Q: The target is bis(5'-nucleosyl)-tetraphosphatase (symmetrical), from Gammaproteobacteria.

Target sequence: MSNYAVGDLQGCLKPLQRLLKQVNFDANVDQLWLVGDLVNRGPDSLDTLRFLYSMKDSLRITLGNHDLHTIALARKATTRGRHPTLEALLNAHDCDELTQWLLQQPLVRKSDDGRYLMSHAGIPHIWSSHQALSLSKEVESTLQSVKVDDFFHNMYGDSPLCWRDDLCGNERLRTITNYLTRMRACDAHGELELSFKGSPADIPAPYRPWFEWQPLNQRQETLIFGHWAALECNTGRNDIIALDSGCVWGRHMTMLNMDTQQLYRCECKP

Starting nanobody, numbered sequentially along the chain: QVQLVETGGGLVQPGGSLRLSCTASGFTDPLNFYTWYRQAPGKQRELVAVIIVLVNYINYTDSVRGRFTISRDNTKNMVYLQMNSLKPEDTAVYYCNVNSTSSWGQGTQVTVSS

The predicted pose of the binder on its target:
Amino acid sequence: MSNYAVGDLQGCLKPLQRLLKQVNFDANVDQLWLVGDLVNRGPDSLDTLRFLYSMKDSLRITLGNHDLHTIALARKATTRGRHPTLEALLNAHDCDELTQWLLQQPLVRKSDDGRYLMSHAGIPHIWSSHQALSLSKEVESTLQSVKVDDFFHNMYGDSPLCWRDDLCGNERLRTITNYLTRMRACDAHGELELSFKGSPADIPAPYRPWFEWQPLNQRQETLIFGHWAALECNTGRNDIIALDSGCVWGRHMTMLNMDTQQLYRCECKP
Amino acid sequence: QVQLVETGGGLVQPGGSLRLSCTASGFTDPLNFYTWYRQAPGKQRELVAVIIVLVNYINYTDSVRGRFTISRDNTKNMVYLQMNSLKPEDTAVYYCNVNSTSSWGQGTQVTVSS
Repeated sequence: MSNYAVGDLQGCLKPLQRLLKQVNFDANVDQLWLVGDLVNRGPDSLDTLRFLYSMKDSLRITLGNHDLHTIALARKATTRGRHPTLEALLNAHDCDELTQWLLQQPLVRKSDDGRYLMSHAGIPHIWSSHQALSLSKEVESTLQSVKVDDFFHNMYGDSPLCWRDDLCGNERLRTITNYLTRMRACDAHGELELSFKGSPADIPAPYRPWFEWQPLNQRQETLIFGHWAALECNTGRNDIIALDSGCVWGRHMTMLNMDTQQLYRCECKP
Repeated sequence: QVQLVETGGGLVQPGGSLRLSCTASGFTDPLNFYTWYRQAPGKQRELVAVIIVLVNYINYTDSVRGRFTISRDNTKNMVYLQMNSLKPEDTAVYYCNVNSTSSWGQGTQVTVSS
């Protein structure tokens, strides 16, 4: 039994399948952890979801921003930002089944042995691991409630940029979601910089990569995340592991053996 | 150009058995993902059984688990559905699919009735 974690798929099914073949992944005994952004931008979003759904008992998923957006479109809770790469999925006979399955997934997951904590964009230094899991549960519970469409109607927006414990309602949920799915840089107090999407060298002061504010030994867990392709998987730390290597942009797909910490990569170029 | 041809349906009494077959042709990629779906009158098409060759995985929807068996013949590009202990609620048109193609076959009718 092996636990693997893979970076952003974004509809790039064939590279995923090559990585699974490379390690002789067996869905009866192995687990595949997915950092989120399973769909959109790439060529095969529908096929990717069907593949994953068919083996869903072997998966551990955290949702990314593209996943949430896709669910919102499928539910007709927004008309913003439809991409051609989602049209096959949105028109498929099983769209509701696939997207209802995604709707059940959390934003943060902890491994069964307690060694890992995973989210799409990372976990800000201002939250403990327990707090991150609890805040993820607030969003997860809302997505599974009668308020789900109200959430999607209100999830679009950048503000508030900084977490406060007294946030409530849709502002609280949007802020949690922005940290867990859209974060790259923040300041020392945890204020998000949401317009920057480039490499760490170009981050405007006073912001820094979110993981640079994490003191050594802040957590017992090793963090796993994706989202930030321009980081090129380089955190400078072995306790914070970035897996988005820009597959949809023609670079690589990266997979971690969580038991050994060995990395596997395959090219995503045609 | 991808073509899927389902056969083996028919009329059967409750408790009976049928074996469905599906021939897949015209594909350019390796066949990795084999599914059976069914669609009863007035209902949406639903997943019944799946083989994912790449990850050595077979699964079934709960209503057929223990009664139906999906299998394939690697040398003939065929997938099968062995259906035992058939019930009236299994009455549907059965469709196969390979690699999530948008090309569907005609399906094969299974009718379970006394």

A: All structures and binding effects here are computed predictions rather than laboratory measurements.

Q: Is predicted binding worse or better with Leu54Ile in the binder's CDR2?

A: Better, so this variant becomes the running best. Leucine lies against the target's Gln17 and Lys21. Isoleucine, which branches closer to the backbone, keeps Gln17 and trades Lys21 for Phe51. That aromatic ring may be a better hydrophobic partner in this setting.

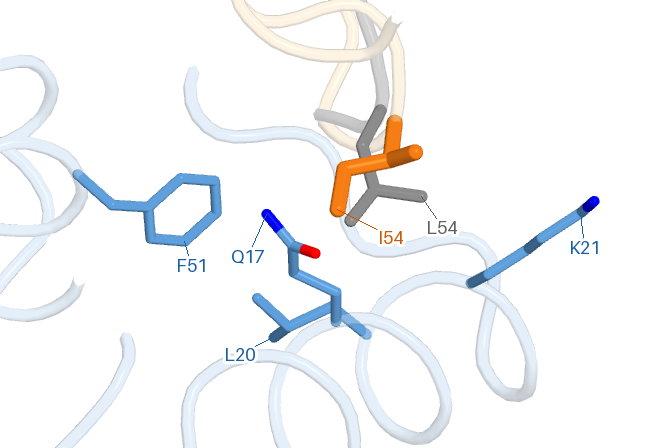
Leu54Ile, with the old side chain gray, the new one orange, and target Gln17, Leu20, Lys21 and Phe51 blue. Dashes in these pictures mark polar contacts in a single prediction; the text counts only contacts that most of the models share.

Q: Would Phe33Trp + Val55Ile + Asn56His be preferred over the running best?

A: No, the running best is predicted to bind better. In CDR1, Trp33 keeps the target's Arg50 and Phe51 but loses Ser54. In CDR2, Ile55 adds target Met55, and His56 hydrogen-bonds to target Asn24 instead of Asp26. Binder Ile52 also loses target Ser54 and Met55, and binder Ile54 loses Phe51. The larger side chains may unsettle their neighbors, but none can be singled out.

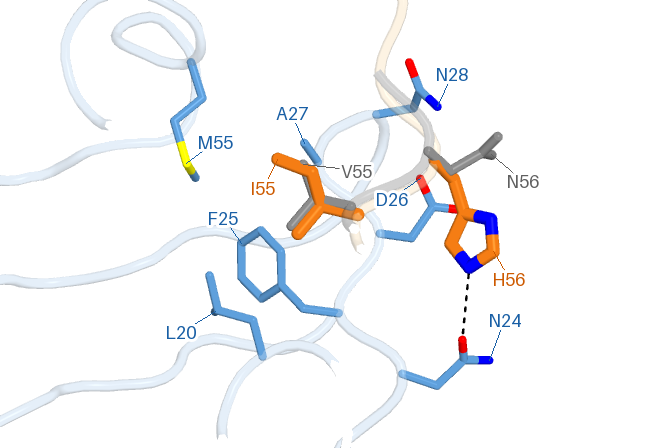
Val55Ile and Asn56His near target Leu20, Asn24, Phe25, Asp26, Ala27, Asn28 and Met55.

Q: Is Ile52Lys + Ile54Met better, worse or the same?

A: Far worse in the prediction, with no reliable placement on the target. Binder Ile52 normally sits against target Phe51, Ser54 and Met55, and Ile54 against Gln17 and Phe51. Burying a charged lysine in that largely nonpolar patch is plausibly costly, though the flexible methionine could contribute.

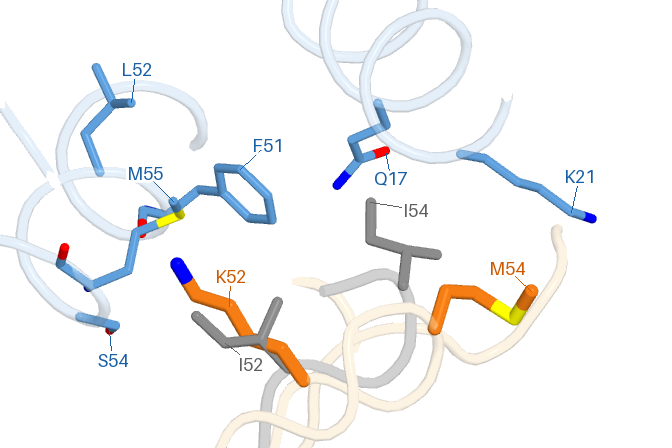
Ile52Lys and Ile54Met laid onto the earlier design's pose, near target Gln17, Phe51, Ser54 and Met55.

Q: What is the expected outcome of Asp29Glu + Phe33Leu + Ile54Leu?

A: Binding is likely much impaired, and the pose becomes uncertain. The swaps lengthen the CDR1 side chain that forms a salt bridge with target Lys14, and remove the ring resting on target Arg50, Phe51 and Ser54. Leu54 is tolerated in the starting design, so the CDR1 swaps are the likelier cause.

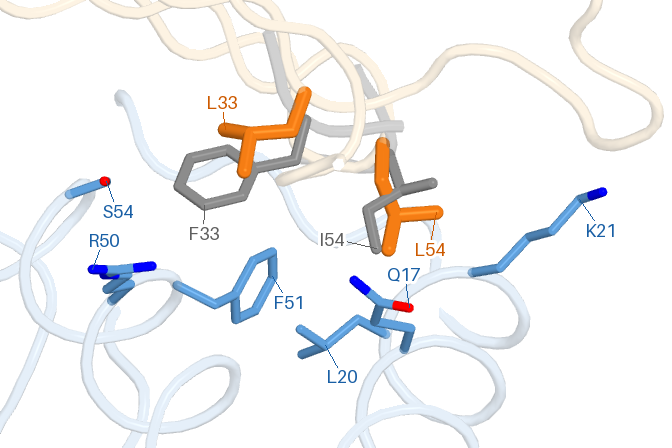
Ile54Leu and Phe33Leu near target Gln17, Lys21, Arg50, Phe51 and Ser54.

Q: How does Ile54Leu + Ser100Leu alter recognition of the target?

A: Predicted recognition improves, and both swaps carry forward. Binder Leu54 returns to target Gln17 and Lys21. In CDR3, Leu100 replaces serine's hydrogen bonds to target Asp47 and Arg50 with side-chain packing against both. Binder Asp29 loses its salt bridge and Phe33 loses Arg50. Since Leu54 earlier trails isoleucine, Leu100 is the likelier source of the gain.

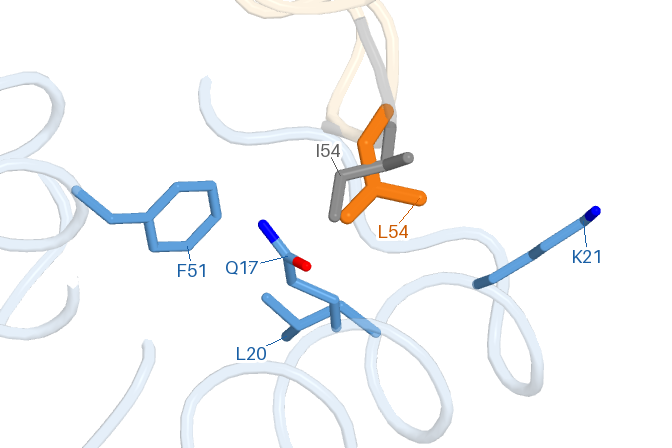
Ile54Leu near target Gln17, Leu20, Lys21 and Phe51.

Q: Is Tyr57Phe an improvement over the running best?

A: No, it is a predicted step backward. Either ring in this CDR2 position rests on target Ala27 and Met55, so the contacts do not explain the cost of removing the hydroxyl.

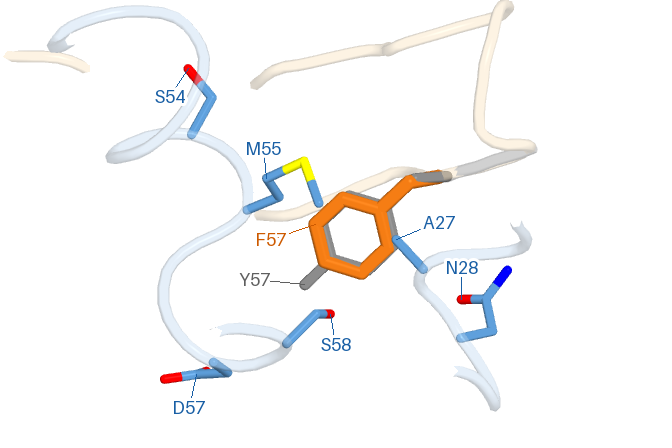
Tyr57Phe near target Ala27, Asn28, Ser54 and Met55.

Q: Is binding worse or better with Val55Ile alone?

A: Much worse, by the prediction, and no dependable pose emerges. Binder Val55 nestles among target Leu20, Phe25 and Ala27, and its backbone hydrogen-bonds to that of Ala27. With the present neighbors, there may be no room for an extra carbon.

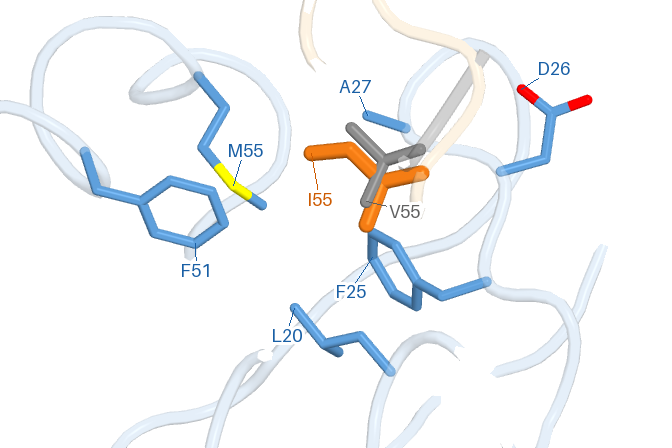
Val55Ile near target Leu20, Phe25, Ala27, Phe51 and Met55.

Q: Would Leu54Ile be preferred now that the binder carries Leu100?

A: No, the two are predicted to bind about equally, so Leu54 stays. Isoleucine again trades target Lys21 for Phe51, but its earlier advantage does not transfer. This supports Leu100 as the source of the previous gain.

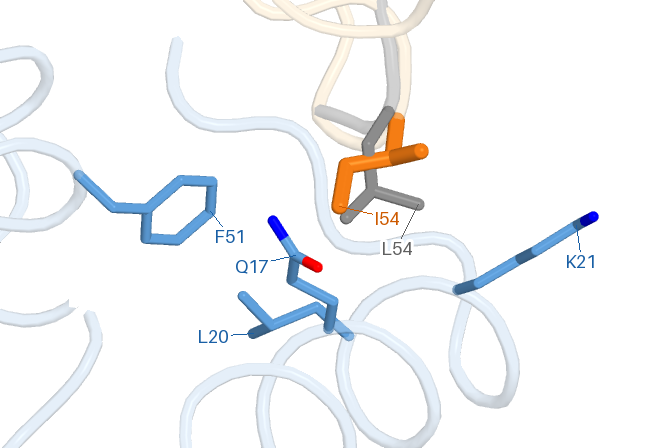
Leu54Ile near target Gln17, Leu20, Lys21 and Phe51.

Q: Is Val55Ser + Asn56His better, worse or the same?

A: Predicted binding is far worse, and the binder finds no convincing position. Serine offers little to the hydrophobic pocket around target Leu20 and Phe25, and histidine replaces the asparagine that hydrogen-bonds to target Asp26. Either could matter.

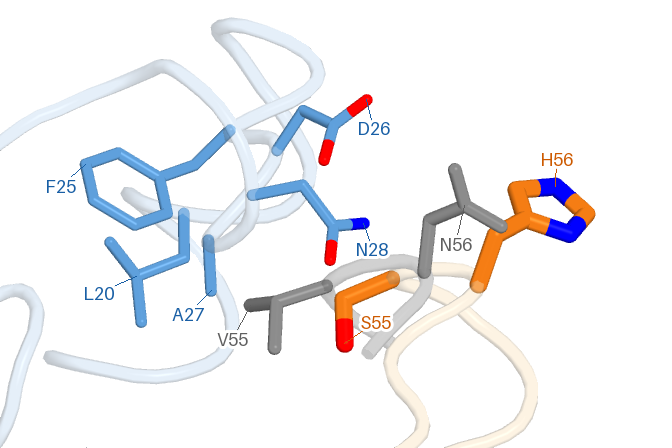
Val55Ser and Asn56His laid onto the earlier design's pose, near target Leu20, Phe25, Asp26, Ala27 and Asn28.

Q: What outcome is expected from Leu100Gly?

A: Binding is likely to be severely impaired. Glycine gives up leucine's packing against target Asp47 and Arg50, leaving a backbone hydrogen bond to Arg50. Binder Asp29 regains its salt bridge with target Lys14, but that apparently cannot make up for the missing side chain in this design.

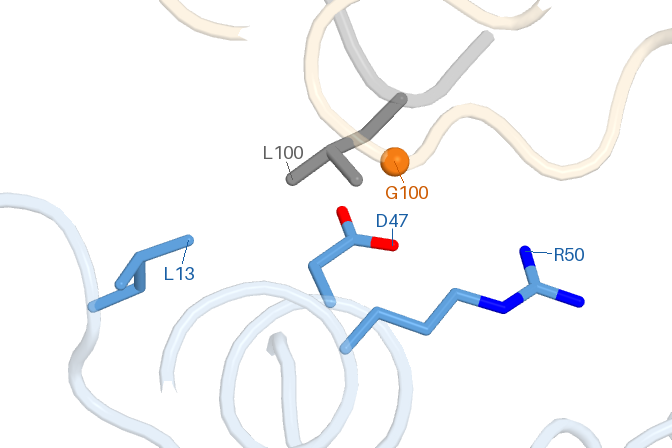
Leu100Gly near target Leu13, Asp47 and Arg50.

Q: How does Phe33Trp + Val55Ile + Tyr57Leu alter recognition?

A: It improves in the prediction, making this the running best. Where binder Phe33 touches only target Ser54, tryptophan lies against Arg50 and Phe51. Binder Ile55 keeps valine's contacts and adds target Phe51 and Met55. Binder Leu57 keeps target Ala27 and Met55 and adds Ser54. That serine loses its contact with binder Ile52, but its backbone gains a hydrogen bond from binder Asn59. Since Ile55 alone fares so poorly, the swaps seem to cooperate, perhaps with the smaller Leu57 making room.

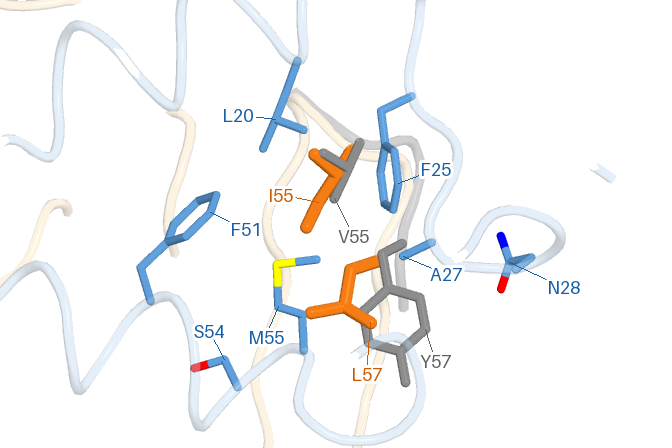
Val55Ile and Tyr57Leu near target Leu20, Phe25, Ala27, Phe51, Ser54 and Met55.

Q: Is Ile55Val an improvement over this running best?

A: No, predicted binding falls. Valine keeps target Leu20, Phe25 and the Ala27 backbone bond but no longer reaches Phe51 or Met55. Alongside binder Trp33 and Leu57, the extra carbon appears to fill useful space.

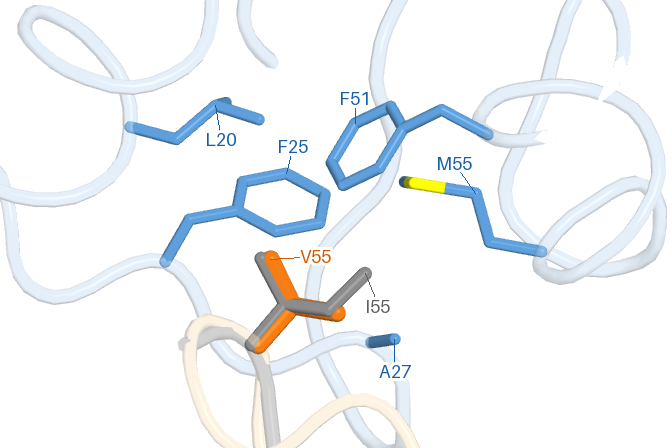
Ile55Val near target Leu20, Phe25, Ala27, Phe51 and Met55.

Q: Is binding worse or better with Leu57Tyr?

A: It is predicted to be far worse, without a trustworthy pose. Leucine fits against target Ala27, Ser54 and Met55. Tyrosine is tolerated beside binder Val55, but may be crowded now that Ile55 also reaches target Met55.

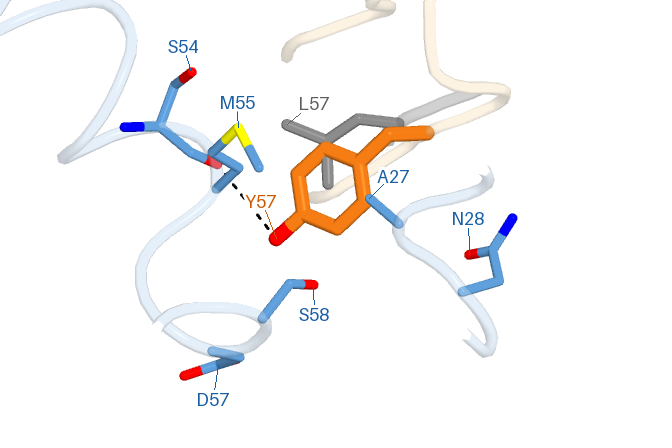
Leu57Tyr near target Ala27, Asn28, Ser54 and Met55.

Q: Would Ile55Val + Leu100Gly be preferred over the running best?

A: No, they are computed to be about level, and the running best stays. Binder Val55 loses target Phe51 and Met55, Gly100 only grazes target Asp47, and the binder's framework Leu47 loses target Tyr53. The contacts do not explain the tie. Each swap is harmful alone in an earlier variant, so their effects seem to depend on the surrounding residues.

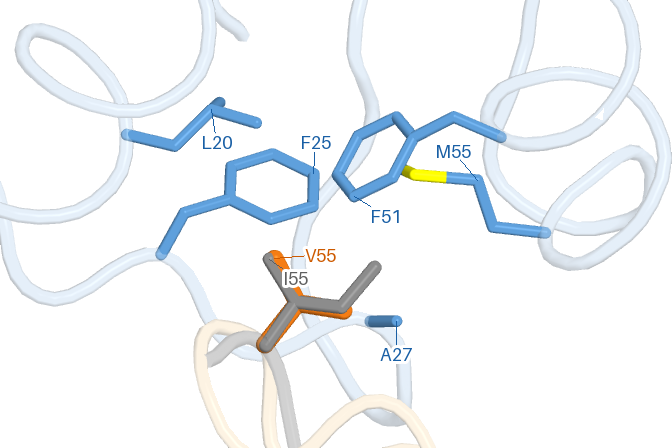
Ile55Val near target Leu20, Phe25, Ala27, Phe51 and Met55.

Q: Is Leu57Phe better, worse or the same?

A: Far worse, according to the prediction, with the binding position unresolved. Phenylalanine fares like tyrosine in leucine's place against target Ala27, Ser54 and Met55, which points to the bulky, rigid ring rather than the hydroxyl.

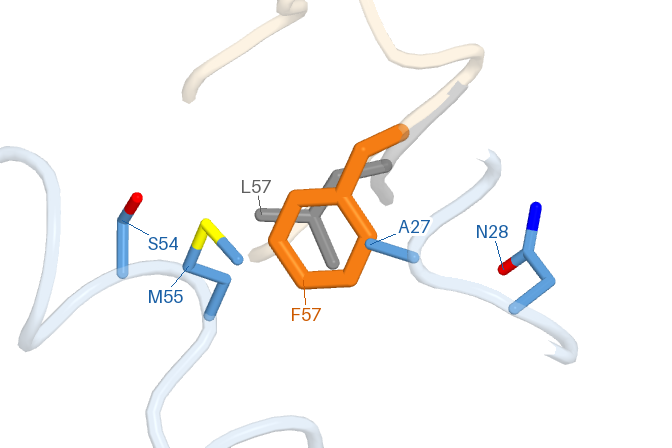
Leu57Phe near target Ala27, Asn28, Ser54 and Met55.

Q: What is the expected outcome of Leu57Val?

A: Binding is likely much weaker, again with no credible pose. Valine is shorter and branches nearer the backbone, so it may fail to span target Ala27, Ser54 and Met55. Being small and hydrophobic does not seem to be enough.

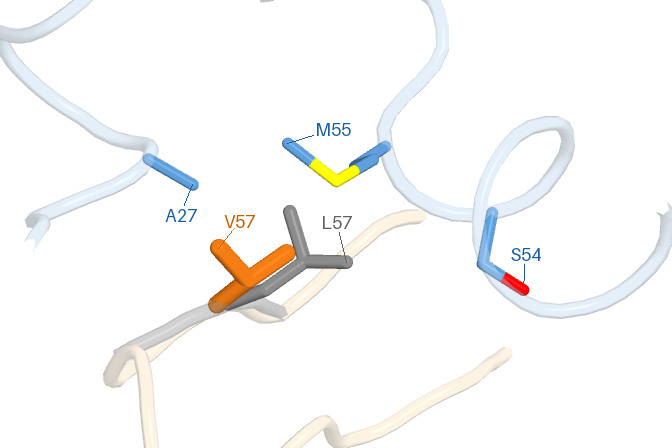
Leu57Val laid onto the earlier design's pose, near target Ala27, Ser54 and Met55.

Q: How does Leu100Ser alter recognition?

A: Predicted recognition improves, and the swap is kept. Serine trades leucine's packing on target Asp47 and Arg50 for a hydrogen bond to Asp47, while binder Ile55 loses target Phe51. With binder Trp33 now covering Arg50, leucine may be redundant, and a hydroxyl may better suit the charged aspartate.

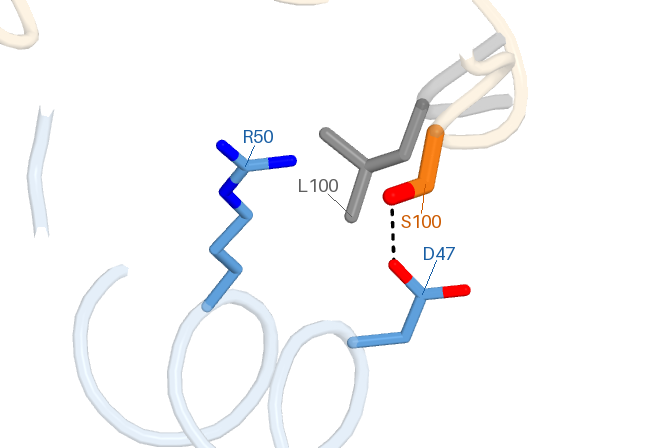
Leu100Ser near target Asp47 and Arg50.

Q: Which design is best overall?

A: That last variant, which differs from the start by Phe33Trp + Val55Ile + Tyr57Leu. It is predicted to bind far better than the start, with a confidently modelled interface.

Final sequence: QVQLVETGGGLVQPGGSLRLSCTASGFTDPLNWYTWYRQAPGKQRELVAVIIVLINLINYTDSVRGRFTISRDNTKNMVYLQMNSLKPEDTAVYYCNVNSTSSWGQGTQVTVSS

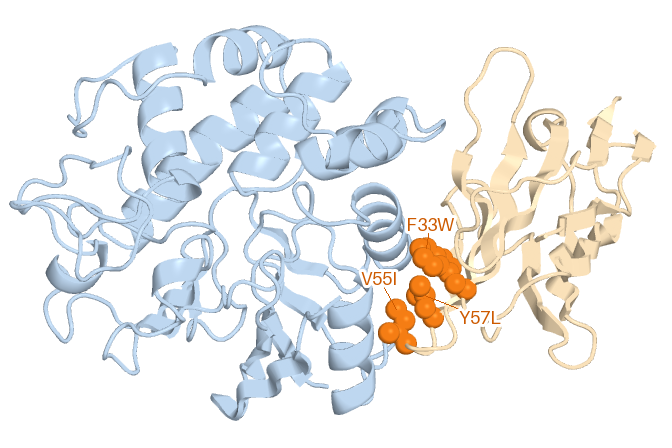
The final complex, with the target pale blue, the binder pale orange, and side chains that differ from the start as orange spheres.

Q: What does this target want from a binder?

A: The predictions favor a closely fitted hydrophobic CDR2. Binder Ile55 fills the pocket of target Leu20, Phe25, Ala27 and Met55 and pairs with Ala27's backbone, while Leu57 spans target Ala27, Ser54 and Met55. They are favored together with Trp33, whose broad ring covers target Arg50 and Phe51. Binder Ile52 also meets Phe51, and position 54 takes leucine or isoleucine against target Gln17.

Around that core, the favored design has hydrogen bonds from binder Asn56 to target Asp26 and Asn28, from Asn59 to the backbone of target Ser54, and from Ser100 to target Asp47. The binder's framework Tyr37 and Arg45 meet target His93, though no swap probes them.

The predictions argue against an aromatic ring or valine at binder position 57 in this core, and against Ile55 beside Tyr57. Lys52, Leu33, Ser55 and His56 appear only in losing combinations, so they are suspect but not individually to blame. Preferences at positions 55 and 100 reverse as the rest of the binder changes, so those side chains are best chosen together with their surroundings.